The target is transcription factor Pcc1 from Stramenopiles.

Target sequence: MSATHPYECDISLAFPEAVDAAYALETLRVDAELQPDKITRTLAVEGTNLVVHFEATEIRLLRAAVSSFYDMGLLVARTLLEFKE

Starting antibody Fv, numbered sequentially along each chain: VH: DVQLQESGPSLVKPSQTLSLTCSVTGDSVARNLWSWIRKFPGNRLEYMGYVFSRTLPKYNPSLKSRISITRDTSKNQYYLDLNSVTTEDTATYYCANAYLEYWGQGTLVTVSA VL: DIVLTQSPATLSVTPGNSVSLSCRASQSIGSNLHWYQQKSHESPRLLIKAASQLVSGIPSRFSGSGSGTDFTLSINSVETEDFGMYFCQQIKNFPSTFGGGTKLEIK

Co-folded model of the target and the binder:
């Protein structure tokens, strides 16, 4: 647990293929955090999963960041399904 | 460009802990997933595990309780500790990035009495 | 764990001829398979990702095909620098696993 960012969360999003997870990583990582001293987000691909680690100074910032990330992740997933057809 | 280099002892005695360091340049250890892989005599490759965050290392079940992968973001290094080694742990050890696009040169570790 | 079976174990070829290397998975892995080359005293080199995607900088004589359980790496007109070991890797399930390798050698 980080002394400066005591609130943390790990998230894993599963995709059918590794290339889908890689596309999601590229798409989602272009966003910059508006308050980098208060919240950080790290993304990587593991197998066919996108893994994400959040650290925050306040629980409400963590909760908001996680919620926003799920909304964006869902949007990316729908886009991938649409273009595979 | 990303470069990785393994360092550590080339000879370890049975029952001791094998400890290796991977030094990374061209990327941050804090921002990616970092792996250890080993190649046994006879060309068998085994994915050992990775570290992604302080709370998310993940290990091959074949090595559970013996393996630890940690990192030091201030030195831009990550580490392998393999406890209670036997001669069956003799292998060339590689560090690699998440996508296994960049590998270290490999270091041969022999476990012998 | 998903088992990958590579065949043949050794393949002897005269430079200029074409070859195909087989990798078979113990269960369906979709297209989640990578191919590597490893020459003597070198680290593995990624050739093909996601079964068929040629990695930037790899010669176009290399190609990959297949999905599900049966995968092929093809080398059109083998060159002398192509001799060495070839490994497949599945990335569908943790832990990731590798095939036993195919040694490509000069006939």
């Amino acid at each position: 647990m980080s002394a400066t960012h005591p609130y943390e969360c790990d998230i894993s999003l599963a995709f059918p293929e590794a290339v889908d997870a890689a596309y999601a990583l590229e798409t989602l990582r272009v966003d910059a955090e508006l308050q980098p001293d208060k919240i950080t987000r790290t993304l990587a691909v593991e197998g066919t999963n996108l893994v994400v680690h959040f650290e925050a100074t306040e629980i409400r910032l963590l909760r908001a960041a996680v919620s926003s990330f799920y909304d964006m992740g869902l949007l990316v997933a729908r886009t991938l399904l649409e273009f595979k057809e | 460009d990303v470069q990785l280099q393994e360092s550590g002892p080339s000879l370890v005695k049975p029952s001791q802990t094998l400890s290796l360091t991977c030094s990374v340049t061209g990327d941050s250890v804090a921002r990616n997933l970092w792996s250890w892989i080993r190649k046994f005599p006879g060309n068998r490759l085994e994915y050992m595990g990775y570290v992604f965050s302080r709370t998310l290392p993940k290990y091959n079940p074949s090595l559970k309780s013996r393996i630890s992968i940690t990192r030091d973001t201030s030195k831009n290094q990550y580490y392998l500790d393999l406890n209670s080694v036997t001669t069956e742990d003799t292998a060339t050890y590689y560090c690699a990035n998440a996508y296994l696009e960049y590998w270290g040169q490999g270091t041969l570790v022999t476990v012998s009495a | 764990d998903i088992v990958l079976t590579q065949s043949p174990a050794t393949l002897s070829v005269t430079p200029g001829n074409s070859v195909s290397l087989s990798c078979r998975a113990s269960q369906s892995i979709g297209s989640n398979l990578h191919w590597y080359q490893q020459k003597s005293h070198e680290s593995p080199r990624l050739l093909i990702k996601a079964a068929s995607q040629l990695v930037s900088g790899i010669p176009s004589r290399f190609s990959g095909s297949g999905s599900g359980t049966d995968f092929t790496l093809s080398i059109n007109s083998v060159e002398t620098e192509d001799f060495g070991m070839y490994f497949c890797q599945q990335i569908k399930n943790f832990p990731s696993t590798f095939g036993g390798g195919t040694k490509l050698e000069i006939k």

All structures and outcomes here are computed predictions, untested by experiment.

## Step 1: Heavy CDR-H2 and light loops

What happens with heavy Arg54 to Asn and Thr55 to Ile, plus light Asn32 to Asp and Gln53 to Arg?

Result: The variant ranks worse than the start and has no reliable pose. Originally, Arg54 forms a salt bridge with target Glu8, while Thr55 and Asn32 hydrogen-bond to target Asp10 and Glu17. Weakening these polar pairings may be the cost.

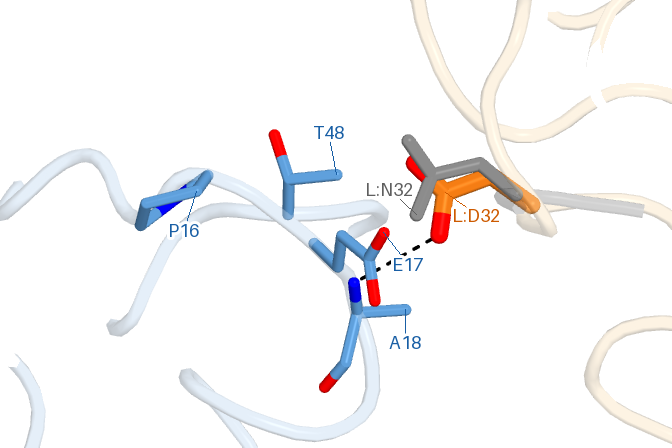
Light Asn32 to Asp near target Glu17 and Ala18, with the old side chain gray, the new orange and target residues blue. These views use one predicted model apiece and draw its polar contacts as dashes; the text counts only contacts that most of the models share.

## Step 2: Heavy 50 and 55, light 94

How about heavy Tyr50 to Phe and Thr55 to Pro, with light Phe94 to Ala?

Result: It scores far below the start, and its placement is uncertain. Tyr50 rests on target Glu46, which Phe94 only grazes. Proline cannot donate Thr55's hydrogen bond to target Asp10 and may distort the loop.

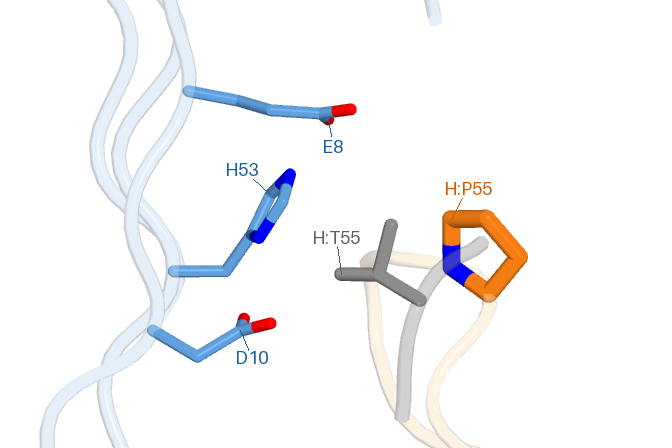
Heavy Thr55 to Pro, overlaid on the earlier pose near target Asp10.

## Step 3: The CDR1 loops and light 94

What comes of heavy Leu33 to Gln, with light Gly30 to Ala, Ser31 to Met and Phe94 to Trp?

Result: This comes out far behind, with no dependable pose. Leu33 lies against target Glu46, and Ser31 makes a backbone hydrogen bond with target Glu17. Larger side chains could crowd both patches.

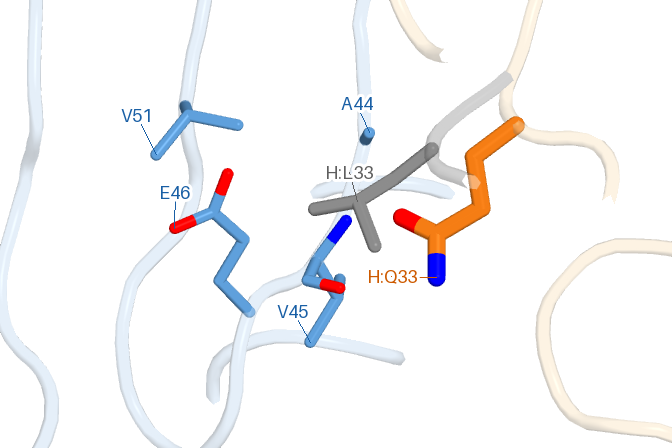
Heavy Leu33 to Gln beside target Ala44 and Glu46.

## Step 4: Heavy CDR-H3 and light 32

What do heavy Ala98 to Pro and Leu100 to Phe do alongside light Asn32 to Asp?

Result: Predicted affinity increases, making this the current lead. Asp32 gives up the hydrogen bond to target Glu17, but keeps one to the backbone of target Ala18 and now packs against that residue. Light Lys92 gains a hydrogen bond to target Pro16's backbone. The heavy substitutions add no contacts, though they might shape CDR-H3.

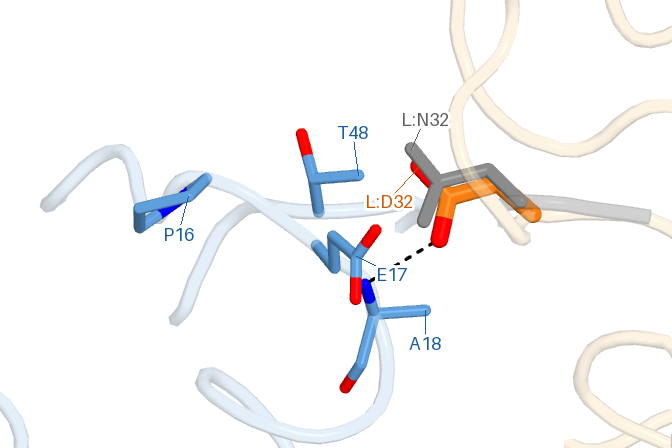
Light Asn32 to Asp near target Pro16, Glu17 and Ala18.

## Step 5: Heavy 31 and 50, light 30

Next, what about heavy Arg31 to Asp and Tyr50 to Phe, with light Gly30 to Lys?

Result: The variant scores above the current lead and replaces it. Lys30 packs against target Glu17, which glycine only brushed, and its charge may offset light Asp32, now close to that same acid. Asp31 remains peripheral. Phe50 keeps the contact with target Glu46, suggesting that the hydroxyl is dispensable.

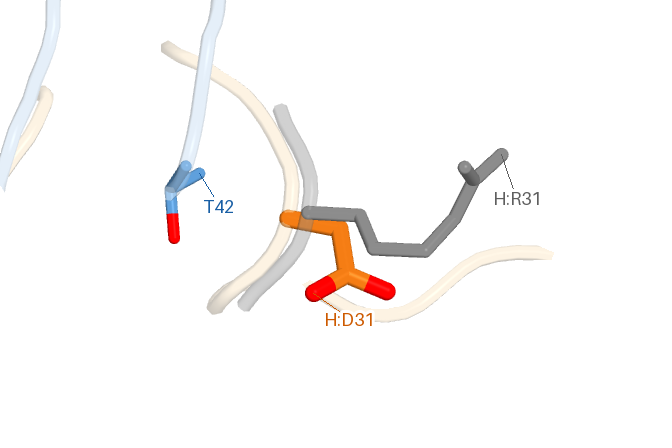
Heavy Arg31 to Asp near target Thr42.

## Step 6: Heavy 31 and 52, light 92

How do heavy Asp31 to Ser and Phe52 to Met fare with light Lys92 to Gln?

Result: Together they are predicted to be harmful. Phe52 covers target strand residues Thr42 to Ala44 and Val51 to His53. Methionine misses His53, so a flat ring may fit better. Gln92 preserves the bond to target Pro16, but light Ser31 loses its hydrogen bonding to target Glu17, despite small packing gains elsewhere.

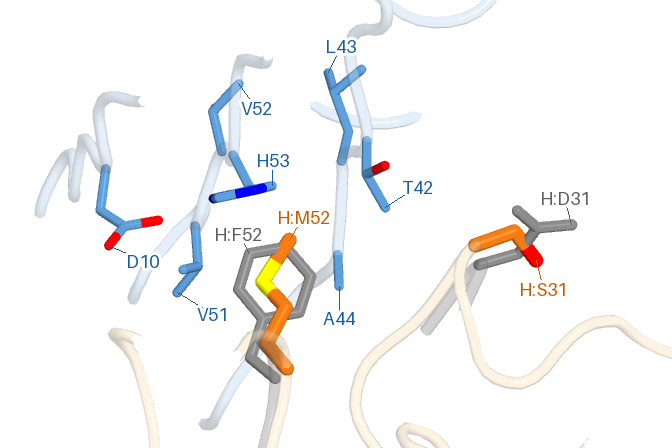
Heavy Phe52 to Met and Asp31 to Ser near target Thr42, Ala44, Val51 and His53.

## Step 7: Heavy 50 and 55, light 91

What follows from heavy Phe50 to Leu and Thr55 to Leu, plus light Ile91 to Asp?

Result: The design ranks far worse and cannot be placed confidently. It removes the ring on target Glu46 and the hydroxyl bonded to target Asp10. It also puts a charge where Ile91 meets nonpolar target Ala18. Any of these could contribute.

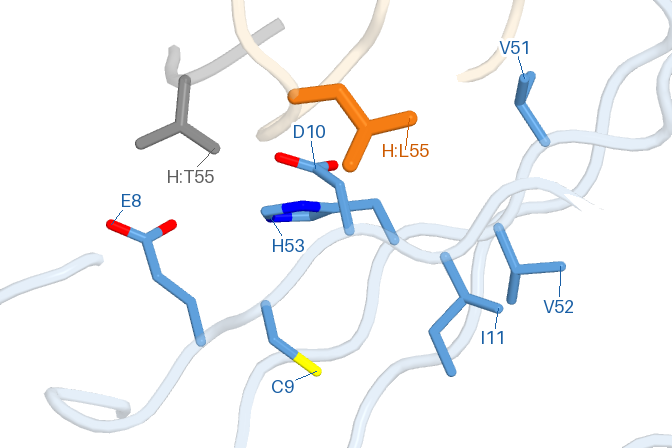
Heavy Thr55 to Leu, overlaid on the earlier pose near target Asp10 and His53.

## Step 8: Heavy 52 and the light loops

What if heavy Phe52 to Met joins light Asp32 to Trp, Ala50 to Ser and Ile91 to Tyr?

Result: Predicted affinity decreases sharply, and no clear pose emerges. Asp32 and Ile91 sit against target Glu17 and Ala18, where bulky rings may not fit. The ring covering the target's strands goes too.

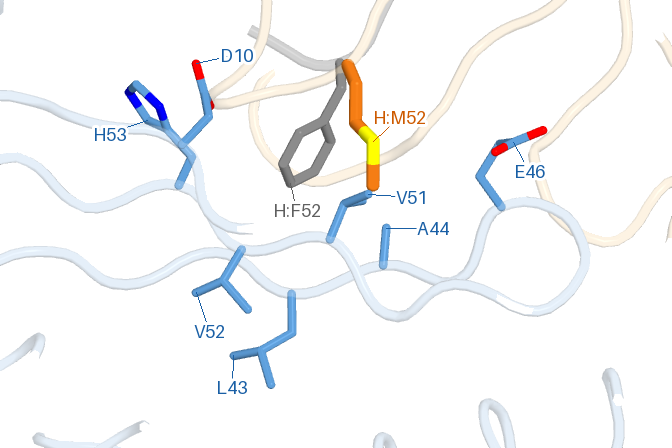
Heavy Phe52 to Met, overlaid on the earlier pose near target Ala44, Val51 and His53.

## Step 9: Heavy 52 and 54, light 30

Where do heavy Phe52 to Lys, Arg54 to Tyr and light Lys30 to Leu take the design?

Result: It falls far below the current lead, without a trustworthy pose. Lysine probably suits the nonpolar target Ala44 and Val51 poorly, while the positive charges facing target Glu8 and Glu17 disappear.

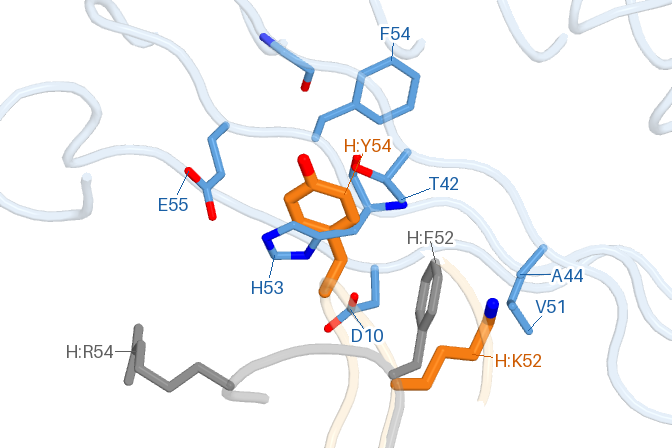
Heavy Phe52 to Lys and Arg54 to Tyr, overlaid on the earlier pose near target Asp10, Ala44 and His53.

## Step 10: Heavy 53 and light CDR-L1

What is the effect of heavy Ser53 to Asn, with light Lys30 to Ser and Asp32 to Tyr?

Result: This ranks far worse, and the pose is unresolved. Ser53 hydrogen-bonds to target Asp10 beside His53, where asparagine may be too large. Ser30 shortens the reach toward target Glu17, and Tyr32 could crowd it.

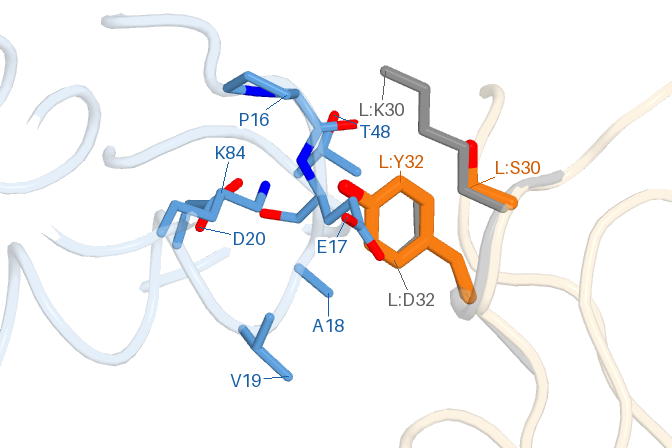
Light Asp32 to Tyr and Lys30 to Ser, overlaid on the earlier pose near target Glu17 and Ala18.

## Step 11: Heavy CDR-H2 and CDR-H3

What about heavy Phe50 to Tyr, Leu56 to Asn, Pro57 to Arg and Glu101 to Asp?

Result: The combination comes out ahead and becomes the current lead. Tyr50 still rests on target Glu46, Asn56 loosens leucine's packing on target Asp10 and Val51, and positions 57 and 101 make no stable contact. The benefit may be indirect: heavy Leu33 now reaches target Ala44, and heavy Tyr99 reaches Ala22 and Leu25 on the target's helix.

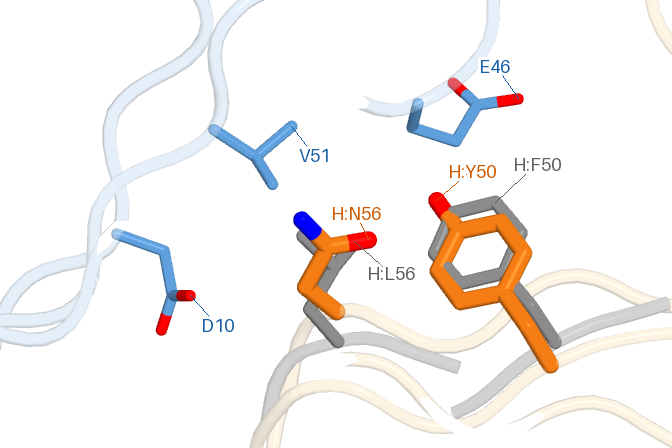
Heavy Leu56 to Asn and Phe50 to Tyr near target Asp10, Glu46 and Val51.

## Step 12: Heavy 54 and light CDR-L3

How does heavy Arg54 to Ala do with light Ile91 to Asn and Lys92 to Leu?

Result: It scores far below the current lead. Ala54 loses the salt bridge to target Glu8, Asn91 trades target Ala18 for Gly47, and Leu92 drops the bond to target Pro16. Light Lys30 picks up that bond, but light Ser31 and Asp32 lose contacts with target Glu17.

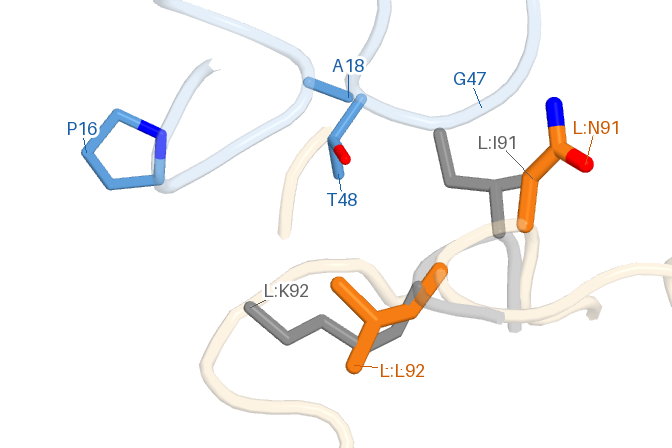
Light Ile91 to Asn and Lys92 to Leu near target Pro16, Ala18 and Gly47.

## Step 13: Heavy 50 and 99, light 32

What happens with heavy Tyr50 to Asp and Tyr99 to Phe, plus light Asp32 to Asn?

Result: The set is predicted to be very harmful. Asp50 brings a negative charge close to target Glu46, a likely source of repulsion. Phe99 keeps tyrosine's contacts. Asn32 relieves the like-charge pairing with target Glu17 but packs less on Ala18, and light Lys92's bond to target Pro16 disappears.

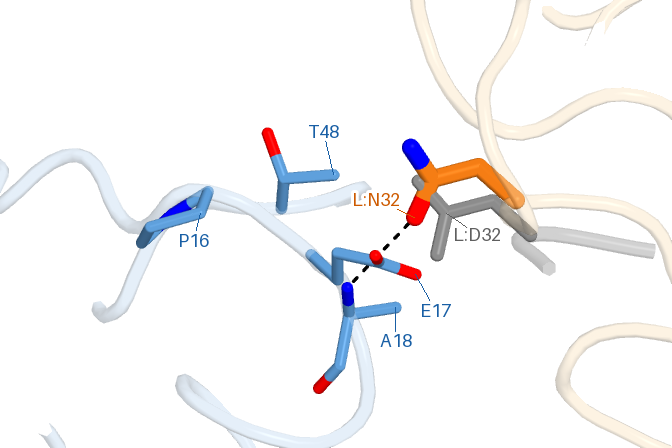
Light Asp32 to Asn near target Pro16, Glu17 and Ala18.

## Step 14: Heavy CDR-H1 and CDR-H2

What do heavy Leu33 to Arg, Arg54 to Glu and Asn56 to Thr bring?

Result: The variant lands far behind, with no convincing pose. Glu54 would likely repel target Glu8, arginine's former partner. Arg33 could pair with target Glu46 in principle, but may be too large for leucine's place against Ala44.

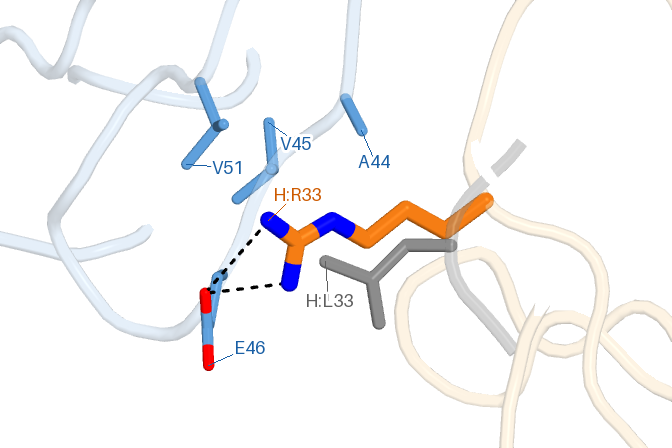
Heavy Leu33 to Arg beside target Ala44 and Glu46.

## Step 15: Heavy 99 and 101, light 32

How do heavy Tyr99 to Ser and Asp101 to Glu fare with light Asp32 to Asn?

Result: Predicted affinity decreases. Serine loses the ring's packing on target Ala22, Leu25 and Val45, and position 101 stays out of contact. With Asn32, the light chain again loses its bond to target Pro16, along with Ser31's to target Glu17.

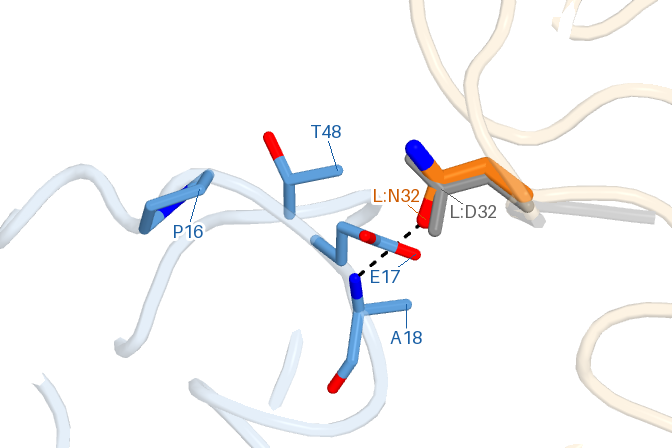
Light Asp32 to Asn beside target Glu17 and Ala18.

## What the predictions favor

The best design comes from step 11 and ranks far better than the start, with a confidently predicted interface. It carries heavy Asp31, Asn56, Arg57, Pro98, Phe100 and Asp101, and light Lys30 and Asp32.

Final sequence: VH: DVQLQESGPSLVKPSQTLSLTCSVTGDSVADNLWSWIRKFPGNRLEYMGYVFSRTNRKYNPSLKSRISITRDTSKNQYYLDLNSVTTEDTATYYCANPYFDYWGQGTLVTVSA VL: DIVLTQSPATLSVTPGNSVSLSCRASQSIKSDLHWYQQKSHESPRLLIKAASQLVSGIPSRFSGSGSGTDFTLSINSVETEDFGMYFCQQIKNFPSTFGGGTKLEIK

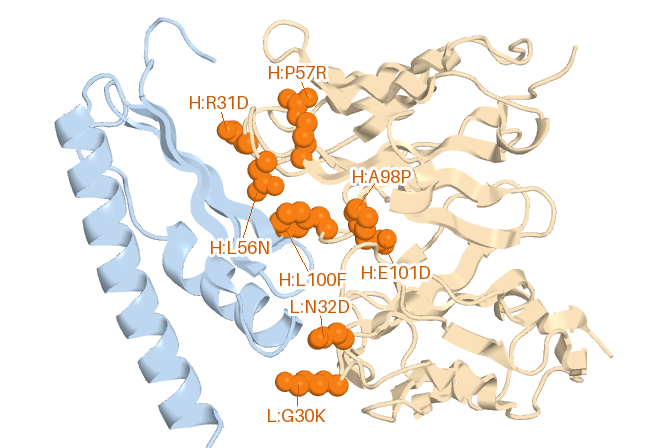
The final complex, with the target pale blue, the binder pale orange and side chains that differ from the start as orange spheres.

Because the substitutions come in groups, individual preferences are inferences. On the heavy chain, the predictions favor aromatic rings: Phe52 across the target's strands, Tyr99 against Ala22, Leu25 and Val45, and Tyr or Phe at 50 against Glu46, with Leu33 alongside. The target's acids call for complementary partners: heavy Arg54 for Glu8, the small hydroxyls of Ser53 and Thr55 for Asp10, and Lys58, which forms a salt bridge with Glu46 in the final model.

On the light chain, they favor Lys30, Ser31 and a compact Asp32 around target Glu17, nonpolar Ile91 on Ala18, and Lys92 bonded to Pro16's backbone. Asp32 shows that a nearby like charge can be tolerated. Avoid acids at heavy 50 or 54, losing the rings or the hydroxyl at heavy 55, bulky rings at light 32, and polar replacements for heavy Leu33 or light Ile91.